Side-chain changes in an antibody Fv directed at an FeS cluster biogenesis domain-containing protein

The site posed a problem of mixed chemistry. Leucine, phenylalanine and methionine side chains lay among charged groups and glycine-rich stretches of backbone, so a binder had to cover nonpolar surface while accommodating polar neighbours. All structures and binding outcomes described here were computed, and none was measured.

Target sequence: MVSVTETAAAKIKTLLDEQGHPEYGLRMQVVGGGCSGLSYRLAFDKDVTDQDTVIEENGVKVFVDMKSALYLAGSQLDYVDGLMSAGFKINNPNAKSSCGCGESFSA

Starting antibody: VH: EVQLVESGPGLVQPSQSLSITCTVSGFSLTNYNIHWVRQSPGKGLEWLGVIKYSGNTYYNAAFISRLSITKDNSKSQVFFKMNSLQPNDTAVYYCDRGVDDIGGERYWGQGTLVTVSA VL: DVLMTQSPLSLPVSLGDQASISCRSSQTLLDDNGLIFLEWYLQKPGQSPKLLIYKGFMLAYGVPDRFSGSGSGTDFTLKISRVEAEDLGVYYCFQDTHAPATFGGGTKLEIK

Modelled complex:
Amino acid sequence: MVSVTETAAAKIKTLLDEQGHPEYGLRMQVVGGGCSGLSYRLAFDKDVTDQDTVIEENGVKVFVDMKSALYLAGSQLDYVDGLMSAGFKINNPNAKSSCGCGESFSA
Amino acid sequence: EVQLVESGPGLVQPSQSLSITCTVSGFSLTNYNIHWVRQSPGKGLEWLGVIKYSGNTYYNAAFISRLSITKDNSKSQVFFKMNSLQPNDTAVYYCDRGVDDIGGERYWGQGTLVTVSA
Amino acid sequence: DVLMTQSPLSLPVSLGDQASISCRSSQTLLDDNGLIFLEWYLQKPGQSPKLLIYKGFMLAYGVPDRFSGSGSGTDFTLKISRVEAEDLGVYYCFQDTHAPATFGGGTKLEIK
């Protein structure tokens, strides 16, 4: 199960409204890229299949395909705001050290 | 559809001021930060400063004494002003929108060449 | 200011090779919230820089997964698993964790 903080959900709603797609949700994907370098991809999407897990939390839909669901289990999506930059943060309990990646994981 | 276009003077005399206007379209300046970056053969890419969606500004300390960034949200324009130009300020000047966390886009203008005559 | 040191300065390759570009920062890029604001860009002649990787390892829109970012703290790597002709150009790393934001000096990826 993936959770979404109130702060992250509020930001996602703002972005969806700004783009004119309030009915869309957030797709979270784990993608491969080399060594043990699994990476994340975030996108807005409306096309859900029966292979997707759909999570609705704090008024936002999150779509995770079956493969990604294994790697994202127990993850939290947060949004943090700083002086220079702000951003979404994925707190993934399945993440461990890999080819020197700070936030990459291996499975 | 997202665009940023820099408009500047091209040629500037030493010790004069530089003014560049960044005109944006496809998004609102009330929702996004705008960064200024320049690129020169001698110093490569240099970050100059940012105006945040709120209107707050942060400047590179090396430029803070002569740099001012302002905006007009209703005109979709960001204004870059730098005083006391010298020949080593010759560069291509860019405005850019900060990175989108969703989708991973960062939109840059095409840049405007500013030459400070020796 | 945070110094961003890239290596190598020039990287000659054959198409289909793996390429690896290094970027080292003079201070940790891990902020108090556990985020790393490290980006990789590709710039082709006459063009503005194009985002490849953000936050160290997030693929930007439209970037193929033969690109990957890795690293921690002060040492970061961009890898291309199989170089294609469209990948040639100058690569820059960029940090936005600390003010002022700073760029690396560039690495030119070119054909042998």
């Amino acid at each position: 199960m993936v959770s979404v903080t109130e702060t992250a959900a509020a930001k996602i709603k703002t972005l969806l409204d700004e783009q004119g797609h309030p009915e869309y949700g957030l797709r979270m994907q784990v993608v491969g890229g080399g060594c043990s370098g699994l990476s994340y991809r975030l996108a807005f999407d409306k096309d859900v299949t029966d292979q997707d897990t759909v999570i609705e939390e704090n008024g936002v839909k999150v779509f995770v395909d079956m493969k990604s669901a294994l790697y994202l289990a127990g993850s939290q999506l947060d949004y943090v705001d700083g002086l220079m930059s702000a951003g979404f943060k994925i707190n993934n309990p399945n993440a461990k050290s890999s080819c020197g990646c700070g936030e990459s994981f291996s499975a | 559809e997202v665009q940023l276009v820099e408009s500047g003077p091209g040629l500037v005399q030493p010790s004069q001021s530089l003014s560049i206007t960044c005109t944006v379209s496809g998004f609102s300046l009330t929702n996004y930060n705008i960064h200024w970056v320049r690129q020169s053969p001698g110093k490569g890419l240099e970050w100059l400063g940012v105006i945040k969606y709120s209107g707050n500004t942060y400047y590179n300390a090396a430029f803070i004494s002569r740099l001012s960034i302002t905006k007009d949200n209703s005109k979709s324009q960001v204004f870059f002003k730098m005083n006391s130009l010298q020949p080593n300020d010759t560069a291509v000047y860019y405005c850019d929108r900060g990175v989108d966390d969703i989708g991973g886009e960062r939109y840059w203008g095409q840049g405007t060449l500013v030459t400070v005559s020796a | 200011d945070v110094l961003m040191t890239q290596s190598p300065l020039s990287l000659p390759v054959s198409l289909g090779d793996q390429a690896s570009i290094s970027c080292r920062s003079s201070q940790t890029l891990l902020d108090d919230n556990g985020l790393i604001f490290l980006e990789w860009y590709l710039q082709k002649p006459g063009q503005s820089p194009k985002l490849l990787i953000y936050k160290g390892f997030m693929l930007a829109y439209g970037v193929p997964d033969r690109f990957s970012g890795s690293g921690s703290g002060t040492d970061f790597t961009l890898k291309i698993s199989r170089v294609e002709a469209e990948d040639l150009g100058v690569y820059y790393c960029f940090q936005d964790t600390h003010a002022p934001a700073t760029f690396g000096g560039g690495t030119k990826l070119e054909i042998k």

Numbering is sequential along each chain and follows no antibody scheme. Antibody residues are marked heavy or light, and other numbered residues belong to the target. Each candidate was built from and compared with the working design, initially the starting antibody.

The first candidate, light M58I, replaced a CDR-L2 methionine that lay against target Tyr40 and Leu42. It was predicted to bind on a par with the working design and was not kept. Isoleucine only grazed Tyr40, and light Leu59 left Arg41, while heavy Tyr53 gained a hydrogen bond to Asp81. The methionine's packing appeared dispensable.

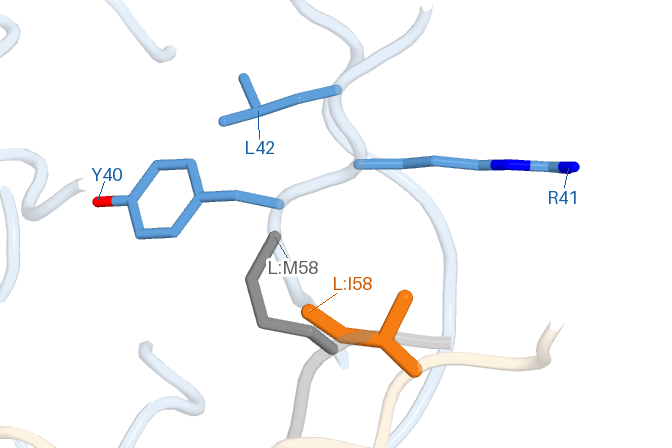
Light M58I near target Tyr40, Arg41 and Leu42, with the old side chain gray, the new one orange and target residues blue. Dashes in these pictures mark polar contacts in a single prediction; a bond that most other predictions lack is treated as absent in the text.

Light L35D/F37Y altered CDR-L1, where the leucine touched target Val80 and Lys89 and the phenylalanine touched Ser85. The computed verdict was reduced binding. No reliable pose emerged, leaving the cause uncertain, although a carboxylate would be a poor partner for Val80.

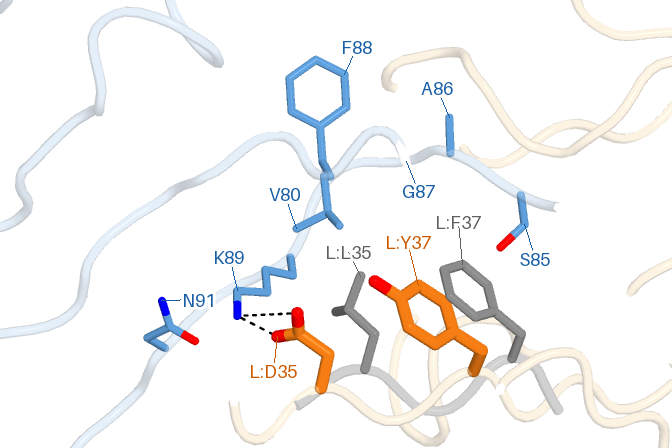
Light L35D/F37Y near target Val80, Ser85 and Lys89.

Light M58I/D96T/P100I combined the earlier methionine replacement with changes in CDR-L3, where light Asp96 hydrogen-bonded to target Ser85 and light Pro100 had no consistent contact. Predicted recognition was better, and this became the working design. Threonine preserved the Ser85 bond without a charge, light Ile58 again grazed Tyr40, and light Ile100 found no steady partner. Since light M58I alone had been neutral, the CDR-L3 changes probably contributed, though their effects could not be separated.

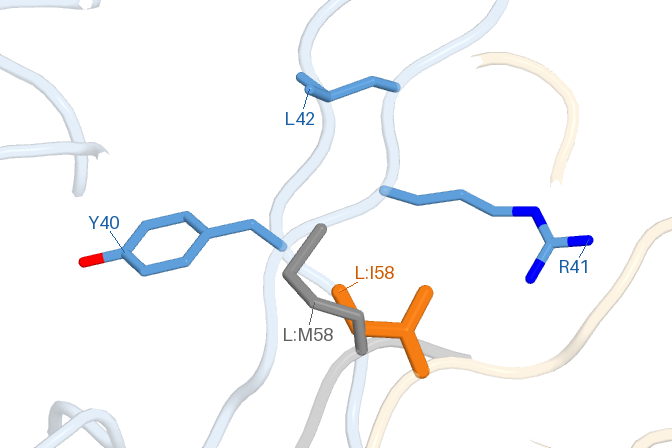
Light M58I near target Tyr40, Arg41 and Leu42.

Light A99K/I100R put positive charges into CDR-L3, replacing an alanine that brushed target Leu83 and Met84 and the newly introduced isoleucine. Of the candidate and the working design, the better predicted binder was the candidate, which was carried forward. Lysine still only brushed those residues, and arginine made no stable contact. The contacts did not explain the gain, though longer-range attraction to an acidic target was conceivable.

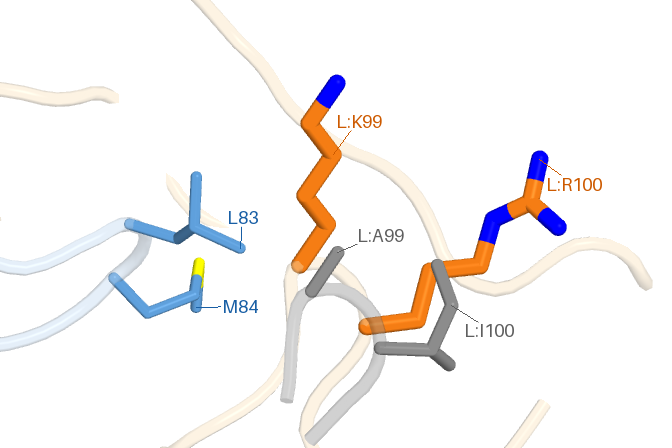
Light A99K/I100R near target Leu83 and Met84.

Heavy G103V added a side chain in CDR-H3, where glycine had made a backbone hydrogen bond with target Leu42. With this swap the antibody became a much stronger predicted binder and the new working design. Valine packed against Gln19 and Phe44, probably covering surface that glycine had left open. The surroundings also adjusted: heavy Ser28 and heavy Asn31 released Glu18, heavy Arg97 formed a salt bridge with it, and heavy Asp100 came close to its like charge. Light Phe37 reached Gly87.

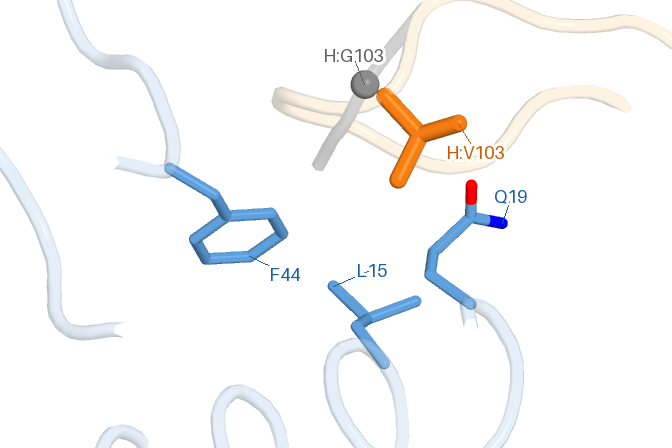
Heavy G103V near target Leu15, Gln19 and Phe44, with the earlier antibody superposed on the new pose.

The next candidate joined heavy Y32W/Y107S with light L35Y. Heavy Tyr32 in CDR-H1 had hydrogen-bonded to target Lys11 and Glu18, heavy Tyr107 in CDR-H3 had bonded to Gln19, and light Leu35 had contacted Val80, Gly87 and Lys89. Modelled binding was far looser than in the working design. Tryptophan retained Glu18 but not Lys11, serine lost Gln19, and the heavy Arg97 salt bridge disappeared. Light Tyr35 added hydrogen bonds to the Phe88 and Lys89 backbone, but these apparently could not offset the disturbance along the target helix.

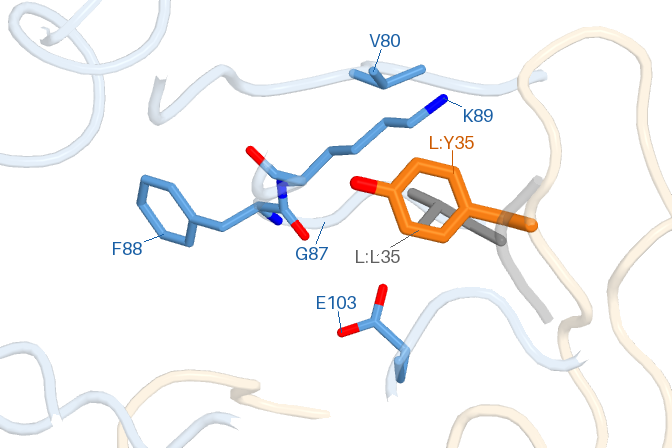
Light L35Y near target Val80, Gly87, Phe88 and Lys89.

Heavy I102F with light F57M changed a CDR-H3 isoleucine nestled among target Leu42, Ala43, Phe44 and Phe88, and a CDR-L2 phenylalanine resting on Cys101. The prediction was sharply reduced binding. Methionine kept Cys101, and the new ring additionally reached Leu15 and Leu26, but heavy Arg97, heavy Asp100 and heavy Val103 lost contacts with the helix. The bulkier residue may have displaced its own loop, although the light change could also have contributed.

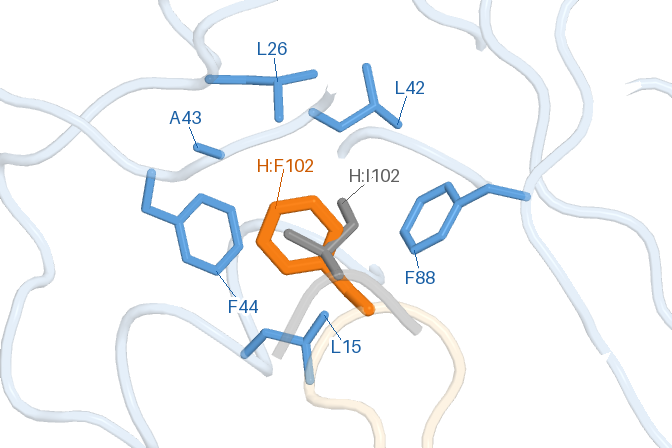
Heavy I102F among target Leu15, Leu26, Leu42, Phe44 and Phe88.

Heavy Y53V removed a CDR-H2 tyrosine that packed against and hydrogen-bonded to target Asp81. Predicted recognition was intact, and the working design was retained. Valine made no lasting contact, suggesting that the tyrosine's bond was worth little, perhaps because water could replace it.

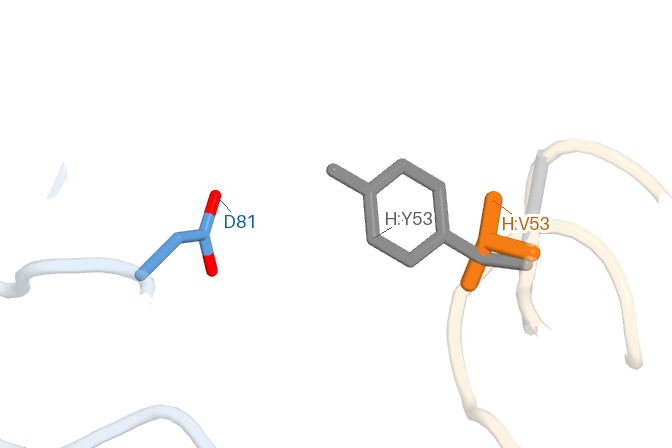
Heavy Y53V beside target Asp81.

Light L35S shortened the leucine lying across target Val80, Gly87 and Lys89. Of the two designs, the working design was by far the better predicted binder. The candidate had no dependable pose, but this single change suggested a need for nonpolar bulk against the valine and the hydrocarbon part of the lysine, consistent with the earlier candidate containing aspartate here.

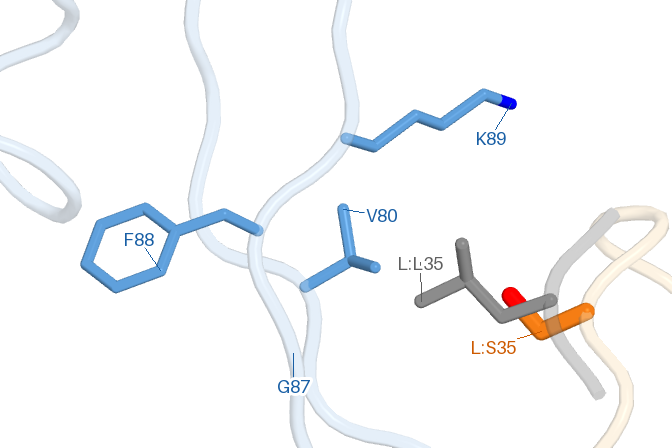
Light L35S near target Val80, Gly87 and Lys89, superposed on the earlier pose.

Light L30F enlarged a CDR-L1 leucine that only skimmed target Gly100. The antibody was predicted to bind much as before, and the change was not adopted. The ring lay against Gly100 and Cys101, while light Thr96 lost its backbone bond to Ser85. Extra packing on this probably flexible loop seemed to bring no net benefit.

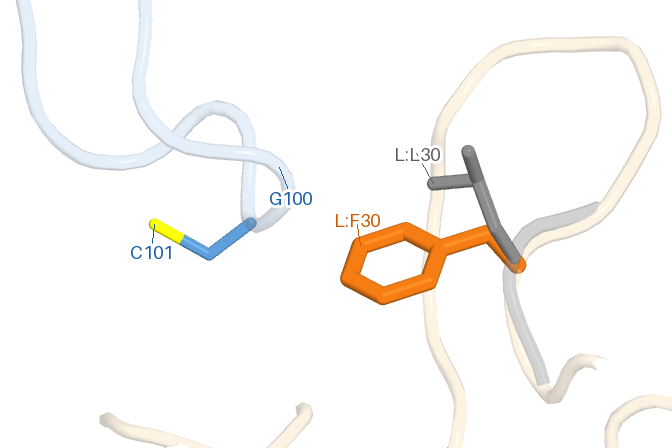
Light L30F beside target Gly100 and Cys101.

Heavy D100H/D101E was paired with light F57L. In CDR-H3, heavy Asp100 had touched target Leu15 near Glu18, and heavy Asp101 had bonded to the Phe88 backbone; light Phe57 had contacted Cys101. Binding was predicted to be looser. Histidine kept Leu15, glutamate kept the Phe88 bond, and leucine touched Cys101 and Glu103. However, the heavy Arg97 salt bridge and the contact of heavy Val103 with Gln19 were lost, suggesting that CDR-H3 sat less well against the helix.

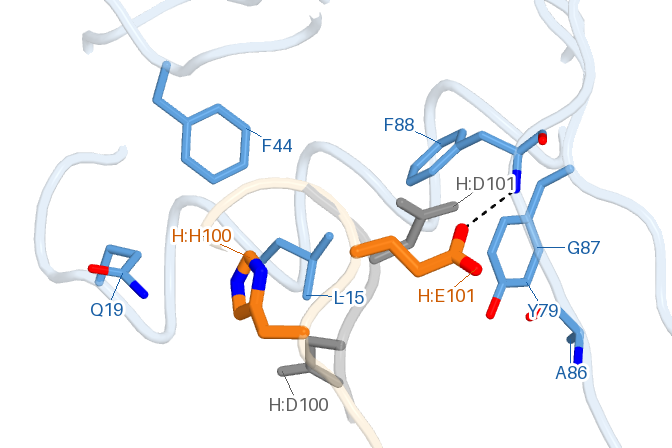
Heavy D100H/D101E near target Leu15, Gln19, Gly87 and Phe88.

Heavy D100S changed only the aspartate beside target Leu15 and Glu18. The computed verdict was unchanged binding, so the working design stood. Serine removed the like-charge pairing but hardly reached Leu15. Either both interactions were minor or their losses cancelled.

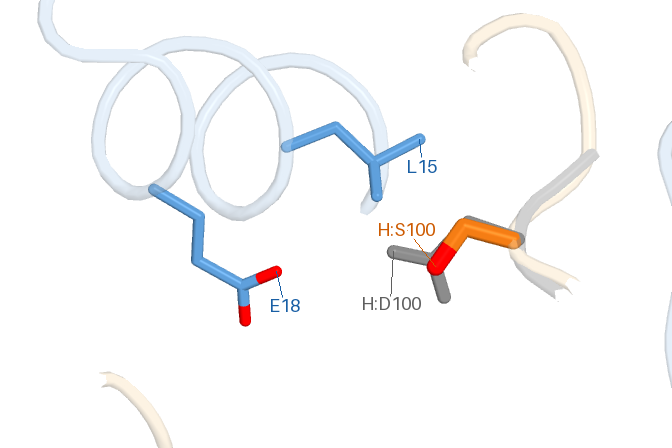
Heavy D100S near target Leu15 and Glu18.

Heavy Y32K with light K55Y/H98F replaced the tyrosine bonded to target Lys11 and Glu18, a CDR-L2 lysine that engaged both the Phe88 backbone and the Glu103 carboxylate, and a CDR-L3 histidine at the edge of Met84. Predicted recognition was much poorer, and no pose could be assigned with confidence. Placing a positive charge near Lys11 and removing the one paired with Glu103 were both plausible causes.

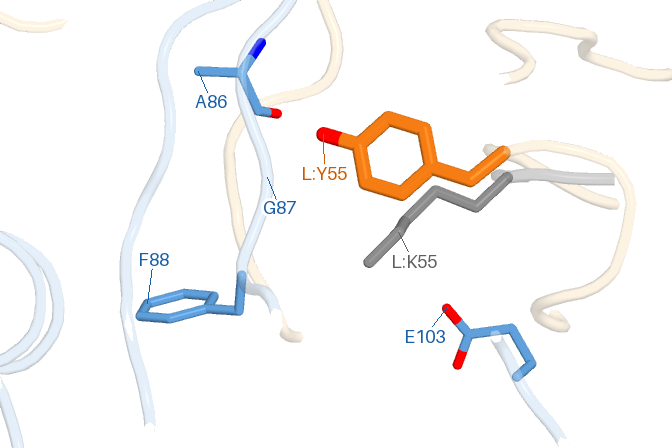
Light K55Y near target Phe88 and Glu103, superposed on the earlier pose.

Heavy D101E/V103Q lengthened the aspartate bonded to the target Phe88 backbone and replaced the valine on Gln19 and Phe44. In this comparison the working design was the better predicted binder. Glutamate maintained the backbone bond, and glutamine hydrogen-bonded to Gln19 but no longer packed on Phe44. The heavy Arg97 salt bridge was again absent. Trading nonpolar cover for a polar bond may have been costly, but the glutamate, also present in an earlier weakened candidate, was equally suspect.

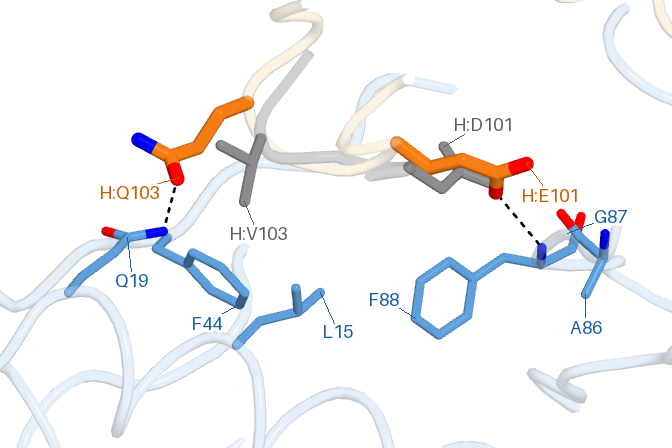
Heavy D101E/V103Q near target Gln19, Phe44 and Phe88.

Heavy Y32G with light F37I/F57I removed the aromatic rings contacting target Lys11 and Glu18, Ser85 through Gly87, and Cys101, respectively. The antibody ended up a weaker predicted binder. Glycine had no steady partner, light Ile37 retained only Ser85, and light Ile57 touched Cys101 and Glu103. Heavy Asn33 lost its hydrogen bond to the Met84 backbone, and light Thr96 lost its hold on Ser85. Reduced coverage of both the helix and this loop was a likely explanation.

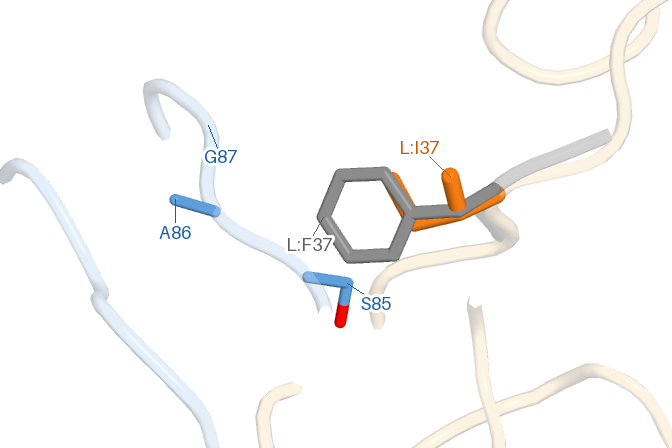
Light F37I beside target Ser85, Ala86 and Gly87.

Heavy D100L/D101I/I102F rewrote the CDR-H3 stretch that contacted target Leu15, the Phe88 backbone and the hydrophobic patch around Phe44. Expected binding was far looser, with no trustworthy pose. Isoleucine could not supply the aspartate's side-chain hydrogen bond, and phenylalanine may again have crowded the patch. Greater hydrophobicity alone did not appear sufficient.

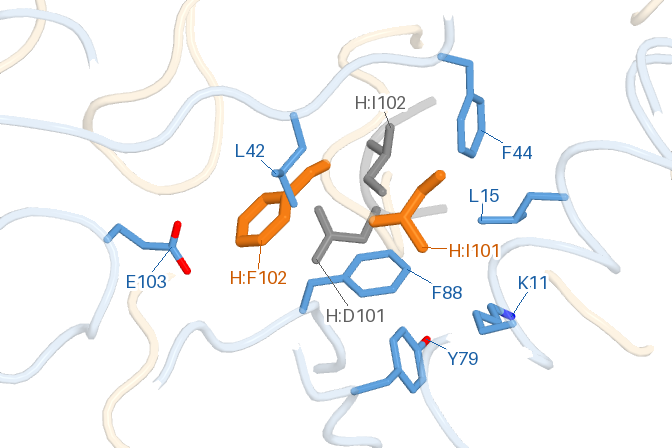
Heavy D101I/I102F near target Leu15, Leu42, Phe44 and Phe88.

Light L30T/F37I changed the CDR-L1 leucine skimming target Gly100 and the phenylalanine spanning Ser85 through Gly87. The predicted verdict was greatly reduced binding. Threonine made no consistent contact, isoleucine only grazed Ser85, and the pose shifted, breaking the heavy Arg97 salt bridge. A flat ring probably suited these small target residues better than a branched side chain, although the threonine's share was unknown.

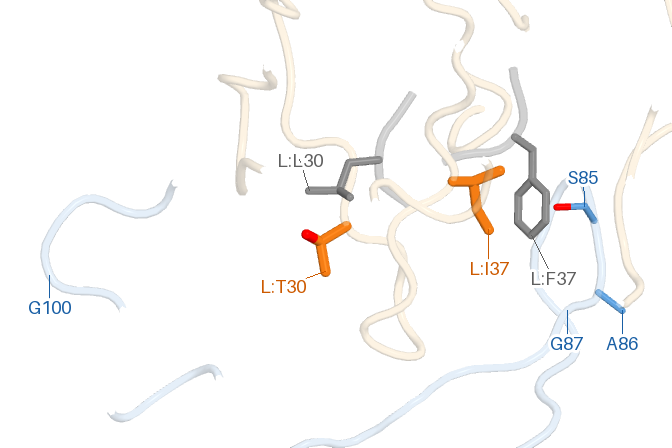
Light L30T/F37I near target Ser85, Ala86, Gly87 and Gly100.

Heavy Y32F with light F37Y/K99N removed the hydroxyl from the tyrosine bonded to target Lys11 and Glu18, added one to the ring on Ser85 through Gly87, and replaced the lysine bordering Leu83 and Met84. Modelled recognition was much poorer. Heavy Phe32 packed on Thr14, Leu15 and Glu18 without hydrogen bonds, light Tyr37 bonded to the Gly87 backbone, and light Asn99 touched Leu83. The missing bonds to the charged helix residues may have mattered, but no change was isolated, and light F37Y had also appeared in an earlier weakened candidate.

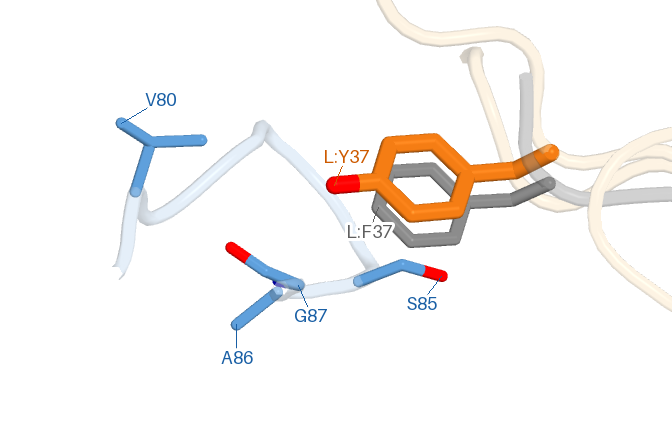
Light F37Y near target Val80, Ser85, Ala86 and Gly87.

The best design overall therefore carried heavy G103V and light M58I/D96T/A99K/P100R relative to the start. It had a confidently modelled interface and was predicted to bind far better than the starting antibody.

Final antibody: VH: EVQLVESGPGLVQPSQSLSITCTVSGFSLTNYNIHWVRQSPGKGLEWLGVIKYSGNTYYNAAFISRLSITKDNSKSQVFFKMNSLQPNDTAVYYCDRGVDDIVGERYWGQGTLVTVSA VL: DVLMTQSPLSLPVSLGDQASISCRSSQTLLDDNGLIFLEWYLQKPGQSPKLLIYKGFILAYGVPDRFSGSGSGTDFTLKISRVEAEDLGVYYCFQTTHKRATFGGGTKLEIK

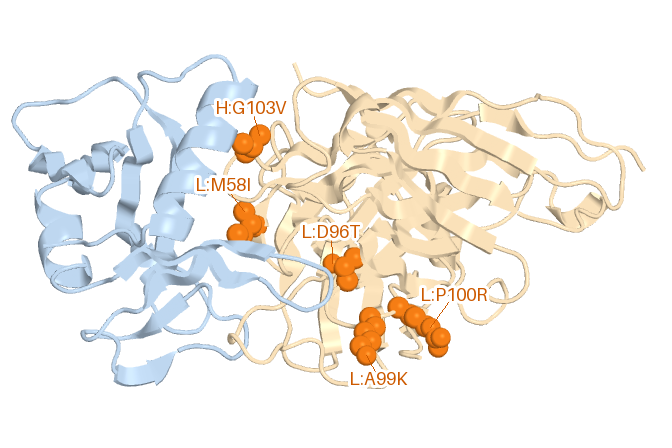
The final complex, with the target pale blue, the antibody pale orange and side chains differing from the start as orange spheres.

For this target, the predictions favored compact nonpolar side chains at two positions above all: heavy Val103 against Gln19 and Phe44, and light Leu35 against Val80 and Lys89. Each was supported by a single change, with glycine at the former and serine at the latter faring much worse. Evidence from combined changes also favored isoleucine at heavy 102 in the hydrophobic patch and an unsubstituted phenyl ring at light 37 over Ser85 through Gly87.

Around these, the preferred polar groups were heavy Tyr32 and heavy Arg97 at the charged helix, heavy Asp101 at the Phe88 backbone, and light Lys55 between that backbone and Glu103, although none was tested alone. In CDR-L3, the favored designs had threonine at light 96 bonding to Ser85 and basic residues at light 99 and 100. Heavy 53 and 100 and light 30 and 58 each tolerated a substitution without predicted gain. The predictions argued against small polar residues at light 35, extra bulk at heavy 102, and adding contacts at the expense of the Glu18 salt bridge or the seating of CDR-H3 against the helix.